The starting design is an antibody Fv that sits against a largely helical face of an XRE family transcriptional regulator from Streptomyces. All structures and binding effects described here are computed predictions, not experimental measurements.

Target sequence: MPPQDHPAWLRAERRALGDRIRERRMWRDLTQEKLAERAGVSRDTVQRIERGTNDPRYSDLARIARALDTPLAQLVG

Starting design: VH: QVQLVQSGAEVKKPGASVKVSCKASGYTLTFYTIHWVRQAPGQGLEWMGRIYLADGGTKYAPRLQDRVTMTRDTSTSTVYMELSSLRSEDTAVYYCARAEIIDNVLYFVWGQGTTVTVSS VL: DVVMTQSPLSLPVTLGQPASISCKSSQSLVDDDGDYALNWFQQRPGQSPRRLIYKISERDSGVPDRFSGSGSGTDFTLKISRVEAEDVGVYYCMQSLQFKWTFGQGTRLEIK

Predicted starting complex, target first:
Amino acid sequence: MPPQDHPAWLRAERRALGDRIRERRMWRDLTQEKLAERAGVSRDTVQRIERGTNDPRYSDLARIARALDTPLAQLVG
Amino acid sequence: QVQLVQSGAEVKKPGASVKVSCKASGYTLTFYTIHWVRQAPGQGLEWMGRIYLADGGTKYAPRLQDRVTMTRDTSTSTVYMELSSLRSEDTAVYYCARAEIIDNVLYFVWGQGTTVTVSS
Amino acid sequence: DVVMTQSPLSLPVTLGQPASISCKSSQSLVDDDGDYALNWFQQRPGQSPRRLIYKISERDSGVPDRFSGSGSGTDFTLKISRVEAEDVGVYYCMQSLQFKWTFGQGTRLEIK
């Protein structure tokens, strides 16, 4: 099932995750491109996760959390 | 519902310091940024800085960075703004404001304001 | 720093008539998602600021539909279609693109 076809509650969870990532990125004064560079993911991956339009891989989230110097639990949870 | 309650009005002399508190209710402080904004009489809004509640990290307006300190006490859900070496120009209402992102939209909750008067 | 410039700074309006407030930014307010980080706040006498509009034109919850926002590029406008007595106060545009917020000078709306 493509991410945009998920139930409304799951789409809301992905958007909440994206909001938390964007907030931490903005606190660090990072662009999406700079966060992607630090995390070793594509800029498009960061953008889709922040928008909640991507069903993110665990490895992408772990890399992003590390790049933000933030426990992954604070992002997902 | 989140509410921000600030400490009461202060009257200070030039050269003194003031410490204004901002207590949050309804949420833990770990995921929110608290901003401080002041407004001199008859003037517009001036951003002073922000504190990130997860780790206590701060960013200050360059004009104020030598005189302002923001701290947090997570056990009481309280943020403090301290301004030192007060001048008459620092007479203002001081607001704390919580900002958070929900569905890619920035939302604001404002405290009621704390009047600080600096007079000789 | 992003400079926000409002006009007019004083706006006397006859009750029931429209009002229009202009705001210009010194640089682009487009974020990484292509949205504008442009907000409008209302501050009634003796009160804390209240947001009315975000992303140029999106009304905040509980804001009457007589308030509308528009704009493009670096030029933005807040309109009140029919001014009511409760609309008296100061209106600010504000950019939230960067960690440092900046506000316009404010426009004082009064009933003449």

Binder residues are marked HC (heavy chain) or LC (light chain), and unmarked residues belong to the target. Numbering is sequential along each chain.

In CDR-H2, HC Arg50 and HC Tyr52 lie against the target's Trp27, while HC Lys59 pairs with Asp29. CDR-H3 reaches Arg15, Asp19 and Arg22, and a run of aspartates in CDR-L1 meets Arg22, Arg25 and Arg51. This design is the first running best.

Q: What do HC p.Asp55Ala and LC p.Asp31Arg do together?

A: Predicted affinity is lower. LC Asp31 forms a salt bridge with Arg22, so an arginine there plausibly turns attraction into repulsion. HC Asp55 only grazes Trp27 and Arg28. The variant cannot be placed reliably on the target, so its new contacts are unknown.

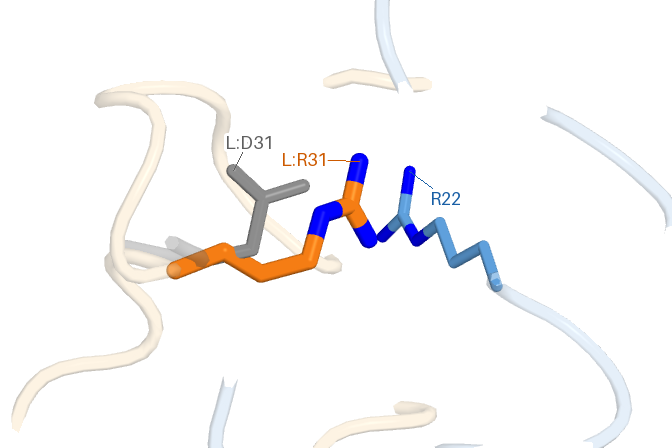
LC p.Asp31Arg near Arg22, laid onto the earlier design's pose, with the old side chain gray, the new one orange and target residues blue. Here and below, any dashes link polar atoms that lie close in one sampled model; the discussion ignores those that don't recur across predictions.

Q: How does a variant with HC p.Ile101Asn and LC p.Asp33Leu fare?

A: The pair is expected to hurt. HC Ile101 rests against Asp19 and Arg22, and LC Asp33 forms salt bridges with Arg22 and Arg51. No dependable pose emerges, but leucine cannot keep those charge pairs, and asparagine offers less nonpolar surface than isoleucine.

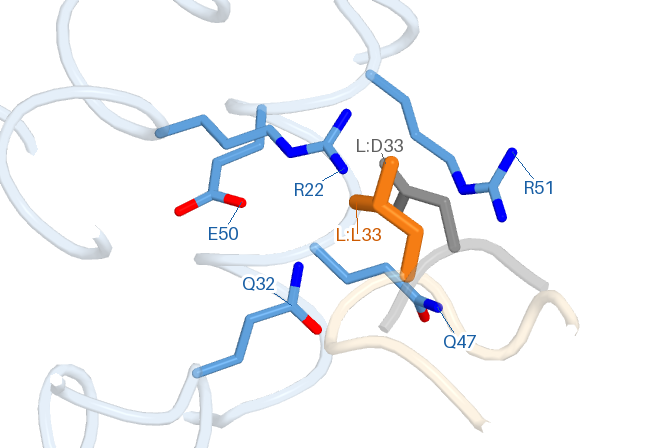
LC p.Asp33Leu with target Arg22, Gln47 and Arg51.

Q: What follows from HC p.Lys59Ile with HC p.Ile101Lys?

A: The combination is predicted to be deleterious, and its binding geometry is uncertain. Isoleucine cannot preserve the salt bridge from HC Lys59 to Asp29. Lysine in place of HC Ile101 would bring a positive charge near Arg22, which may add to the cost.

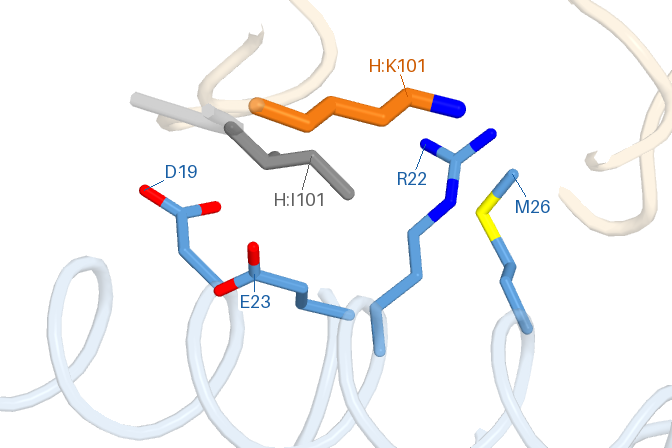
HC p.Ile101Lys near Asp19, Arg22 and Glu23, laid onto the earlier pose.

Q: And HC p.Ala54Tyr with HC p.Ile101Asp?

A: Predicted affinity drops, so the starting design remains the running best. HC Ala54 only brushes Arg24, and tyrosine needs much more room. Aspartate at HC position 101 could sacrifice packing and repel Asp19. Without a trustworthy pose, both explanations are tentative.

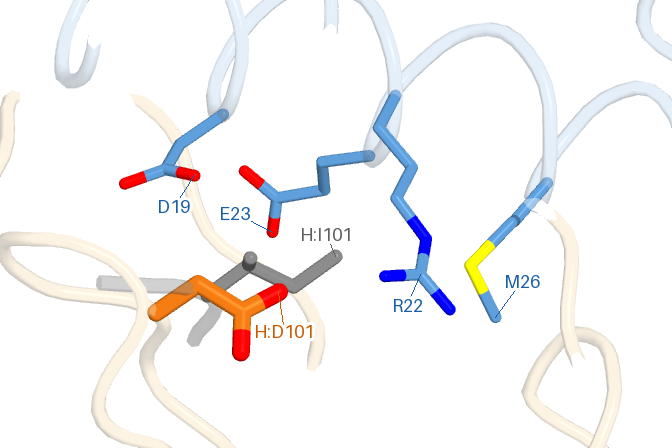
HC p.Ile101Asp near Asp19, Arg22 and Glu23, laid onto the earlier pose.

Q: What is the effect of HC p.Thr58Ala plus HC p.Glu100Val?

A: Predicted affinity is much higher, and both replacements are carried forward in the new running best. Their own contacts do not explain this: HC position 58 skims Trp27 before and after, and HC position 100, in CDR-H3, has no lasting target contact either way.

Elsewhere, HC Thr33 gains a hydrogen bond to Glu23 and packing against Trp27. Arg24 gains a salt bridge with HC Asp55 and loses its hydrogen bond to HC Tyr52. The loops may settle differently, though neither replacement can be credited alone.

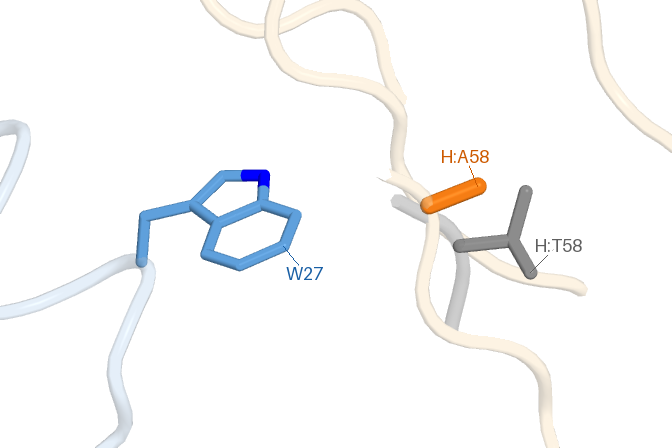
HC p.Thr58Ala beside target Trp27.

Q: How do HC p.Arg50His and HC p.Ile102Asn affect this running best?

A: They are expected to hurt. HC Arg50 lies against Trp27, hydrogen-bonds to its backbone and pairs with Asp29. The shorter, mostly neutral histidine still packs and bonds with Trp27 but lacks the salt bridge. HC position 102 stays marginal to Asp19, while neighbouring HC Asp103 loses its bonds to Arg15 and Asp19. Either loss could matter.

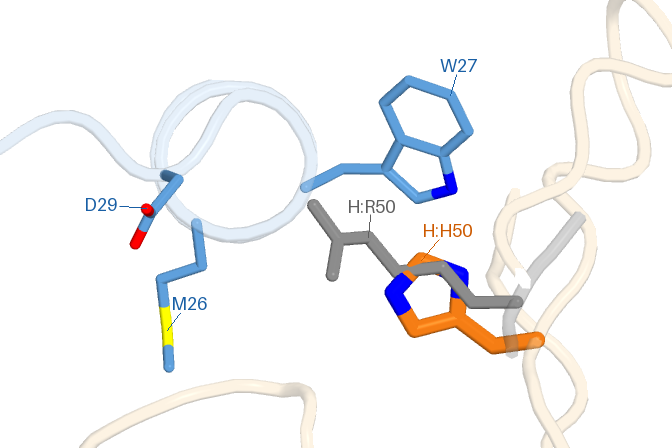
HC p.Arg50His with target Met26, Trp27 and Asp29.

Q: What happens with HC p.Tyr52His and LC p.Asp31Pro?

A: Predicted affinity is much lower, and the pose is unresolved. HC Tyr52 rests on Arg24 and Trp27, which a smaller ring may cover less well. LC Asp31 has no persistent target contact in the running best, but proline could distort the loop carrying its acidic neighbours.

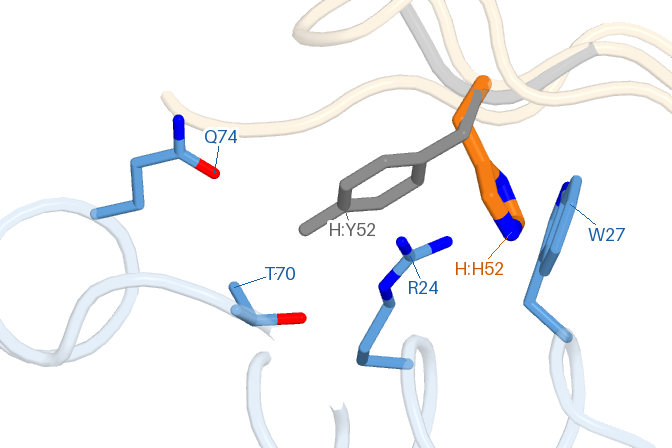
HC p.Tyr52His near Arg24, Trp27 and Gln74, laid onto the earlier pose.

Q: How does HC p.Ile51Met with LC p.Phe99His compare?

A: This variant is predicted to be deleterious. In CDR-L3, LC Phe99 lies across Glu23, Met26 and Trp27. Histidine keeps that packing and adds a hydrogen bond to Glu23, while HC Ala54 gains contact with Gln74. HC position 51 remains peripheral to Trp27. These contacts do not account for the decline.

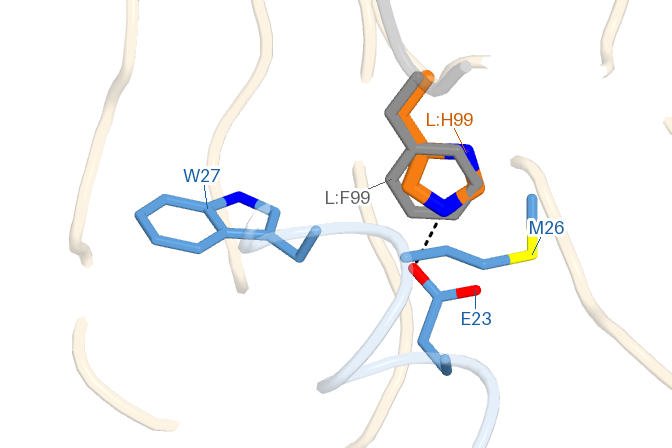
LC p.Phe99His with target Glu23, Met26 and Trp27.

Q: What comes of HC p.Tyr32His and LC p.Asp32Tyr?

A: The pair is expected to hurt greatly. LC Asp32 forms a salt bridge with Arg25, packs and bonds with Gln32, and uses its backbone to bond with Arg43 and Gln47. Tyrosine retains only the Arg43 bond and leans on Thr31.

HC position 32, in CDR-H1, just grazes Glu23 either way. Elsewhere, HC Thr33 loses a bond to Glu23, HC Asp55 its bridge to Arg24, and LC Phe99 its packing with Trp27. Removing the well-connected aspartate is a likely cause, though it is not isolated.

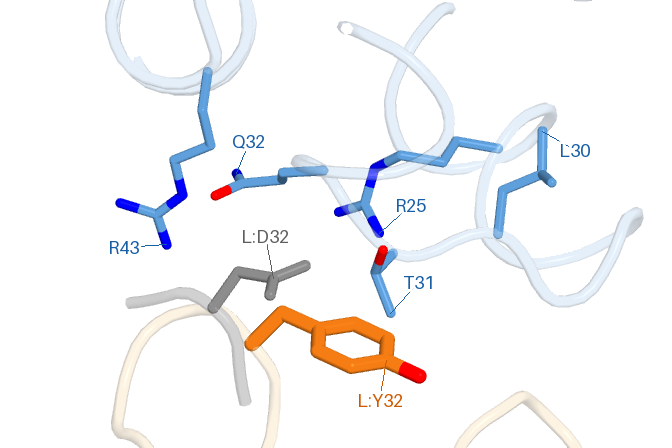
LC p.Asp32Tyr with target Arg25, Thr31, Gln32 and Arg43.

Q: What about HC p.Tyr32Phe together with HC p.Ala58Ile?

A: Predicted affinity falls sharply. The two positions keep only faint contact with Glu23 and Trp27, respectively, so the effect seems indirect. HC Thr33 loses its hydrogen bonds to Glu23, and HC Asp55 switches from Arg24 to Arg28. New contacts from HC Tyr52 to Arg24 and LC Asp32 to Thr31 apparently do not compensate.

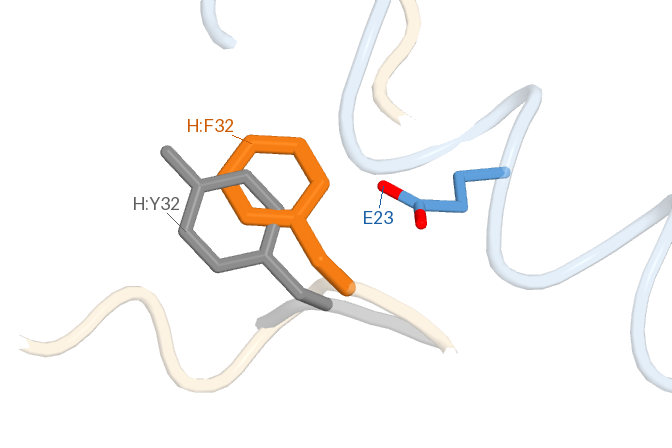
HC p.Tyr32Phe beside target Glu23.

Q: How does the design respond to HC p.Lys59Gln and HC p.Asn104Tyr?

A: They are predicted to be strongly deleterious. Glutamine gives up the lysine's packing against Trp27 and salt bridge to Asp29. Tyrosine keeps the asparagine's bonds to Asp19 and Arg22, adds a bond to Gln32, and presses against Arg22, Glu50 and Arg51. LC Asp32 gains contact with Thr31 but loses its bond to Gln47. The losses, particularly at HC position 59, may outweigh the added surface.

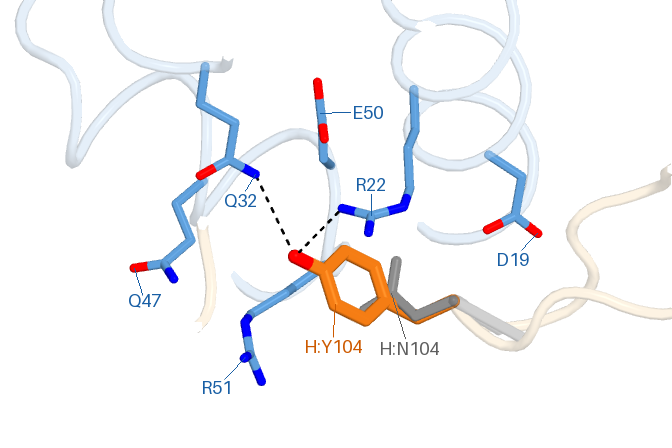
HC p.Asn104Tyr with target Asp19, Arg22, Gln32, Glu50 and Arg51.

Q: What do HC p.Thr33Ile and LC p.Phe99Asn bring?

A: Predicted affinity is far lower. Both original residues engage Glu23 and Trp27. Isoleucine lacks the threonine hydroxyl that bonds to Glu23, and asparagine lacks the broad nonpolar surface that phenylalanine lays over Met26 and Trp27. Either may be responsible, as no reliable placement shows what survives.

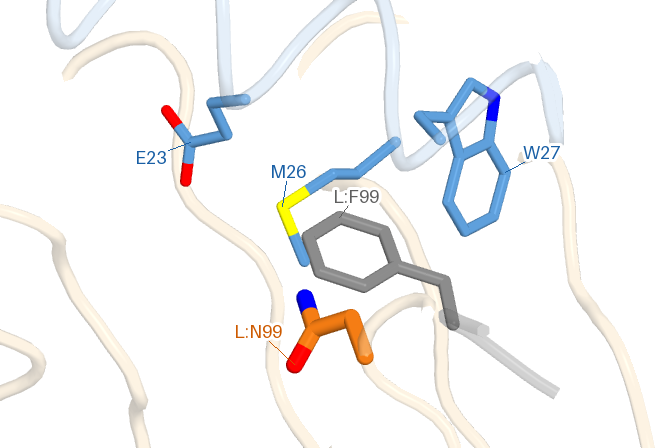
LC p.Phe99Asn with target Glu23, Met26 and Trp27.

Q: What results from HC p.Lys59Arg and HC p.Ile101Val?

A: They are expected to hurt badly, and the pose becomes uncertain. HC Lys59 contacts Trp27 and Asp29, while HC Ile101 sits against Asp19, Arg22 and Glu23. Arginine preserves the charge and valine the branched hydrocarbon character, which suggests that exact size or shape matters at one or both sites.

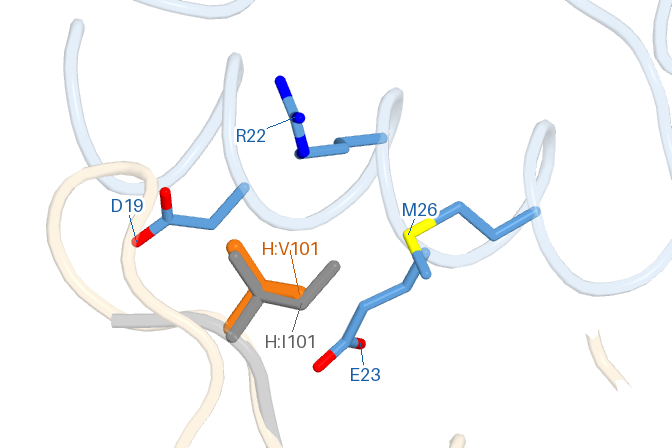
HC p.Ile101Val with target Asp19, Arg22, Glu23 and Met26.

Q: How do HC p.Phe31Glu and LC p.Leu97Tyr fare?

A: Predicted affinity is much lower. HC Phe31 lies against Arg20 and Gln74, whereas glutamate turns to Arg24 and forms a salt bridge. Nearby HC Thr33 loses its hold on Glu23 and Trp27, suggesting a costly shift of CDR-H1. LC position 97 only brushes Met26, plus Thr31 as tyrosine, and LC Asp33 gains a backbone bond to Arg51.

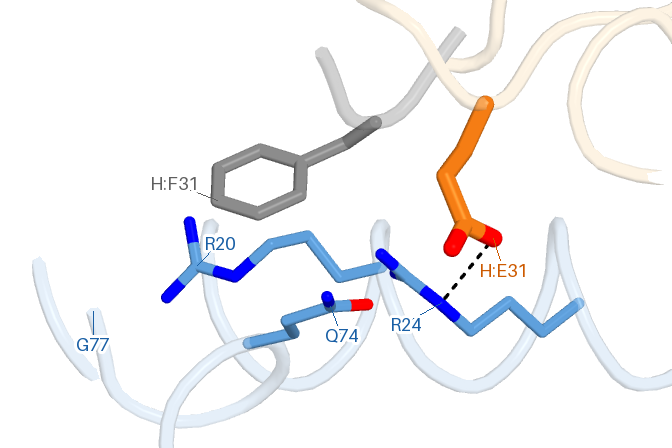
HC p.Phe31Glu with target Arg20, Arg24 and Gln74.

Q: What is the outcome of HC p.Ala58Met with LC p.Phe99Met?

A: The variant is predicted to be about neutral, and the running best is unchanged. LC Met99 covers Glu23, Met26 and Trp27 as phenylalanine does, so a sizeable nonpolar side chain may suffice without a ring. HC position 58 still only skims Trp27.

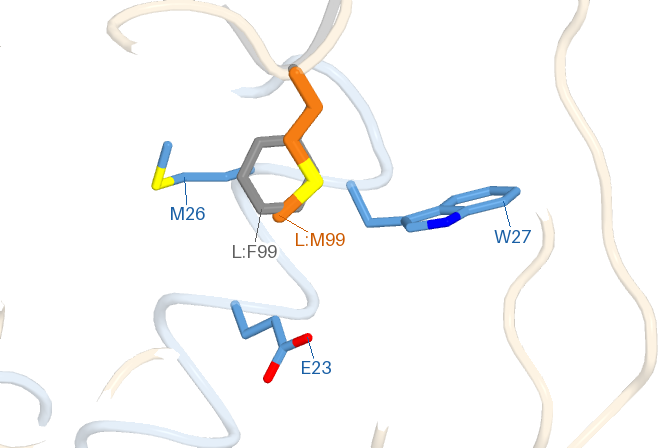
LC p.Phe99Met with target Glu23, Met26 and Trp27.

Q: What happens when HC p.Tyr32His accompanies HC p.Leu53Pro?

A: The pair is predicted to be beneficial, and both replacements join the running best. HC His32 hydrogen-bonds to Glu23, which tyrosine hardly reaches. HC position 53 has no stable target contact before or after, yet HC Thr30 and HC Tyr52 now bond to Gln74. In exchange, HC Phe31 leaves Arg20, HC Asp55 loses its bridge to Arg24, and HC Ile101 its packing with Asp19.

The same histidine makes no such bond when paired with LC p.Asp32Tyr, so its role appears to depend on context. Proline may help by shaping the neighbouring loop.

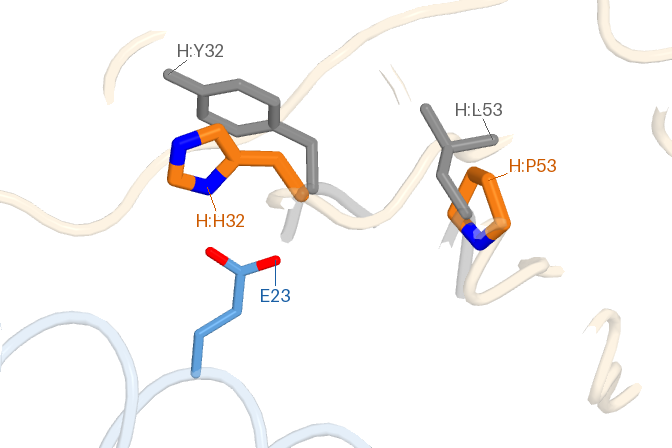
HC p.Tyr32His and HC p.Leu53Pro, shown with target Glu23.

Q: What do HC p.Ala54His and LC p.Ser96Pro do to this design?

A: They are expected to hurt substantially. Histidine packs and bonds with Gln74, which alanine only grazes, and LC position 96 stays marginal to Met26. HC Phe31 and HC Tyr52 gain bonds to Arg24, and HC Asp55 pairs with Arg28. However, HC Thr33 loses its bonds to Glu23 and HC Arg50 its bridge to Asp29, which are plausibly worth more.

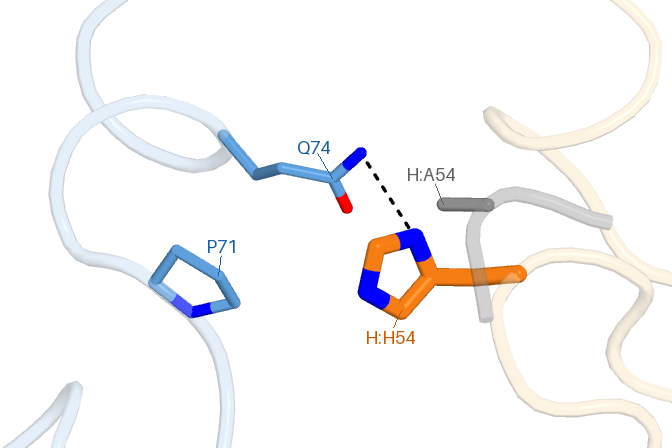
HC p.Ala54His with target Pro71 and Gln74.

The overall best design carries HC p.Tyr32His, HC p.Leu53Pro, HC p.Thr58Ala and HC p.Glu100Val. Its interface is modelled with confidence, and its predicted affinity is much higher than that of the start.

Final design: VH: QVQLVQSGAEVKKPGASVKVSCKASGYTLTFHTIHWVRQAPGQGLEWMGRIYPADGGAKYAPRLQDRVTMTRDTSTSTVYMELSSLRSEDTAVYYCARAVIIDNVLYFVWGQGTTVTVSS VL: DVVMTQSPLSLPVTLGQPASISCKSSQSLVDDDGDYALNWFQQRPGQSPRRLIYKISERDSGVPDRFSGSGSGTDFTLKISRVEAEDVGVYYCMQSLQFKWTFGQGTRLEIK

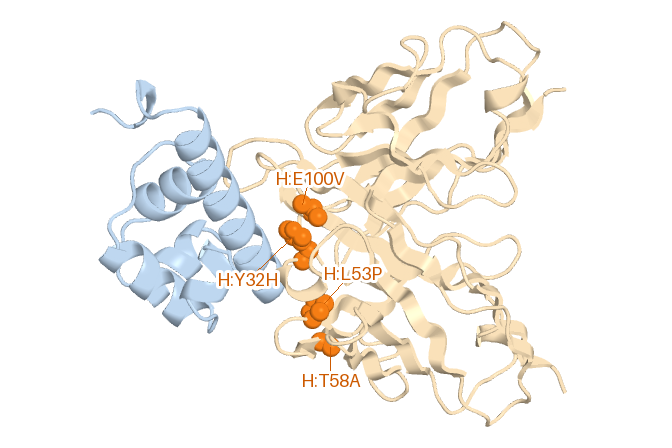
The final complex, with the target pale blue, the binder pale orange and side chains that differ from the start as orange spheres.

The predictions favor a binder that offers hydrogen bonds to Glu23, here from HC Thr33 and HC His32, and surrounds Trp27 with packing partners. These include an aromatic HC Tyr52, which also reaches Gln74, and nonpolar phenylalanine or methionine at LC position 99. Long, positive HC Arg50 and HC Lys59 both flank Trp27 and pair with Asp29. The target's Arg22, Arg25 and Arg51 are best met by acidic LC Asp32 and LC Asp33, with HC Ile101 supplying packing against Arg22 and Glu23.

Because the replacements come in pairs, these individual preferences are inferences. The predictions argue against removing those charge pairs, replacing HC Ile101 or making LC position 99 polar. They leave room for changes at loop positions with little direct contact, but disfavor extra contacts gained at the expense of the bonds between HC Thr33 and Glu23.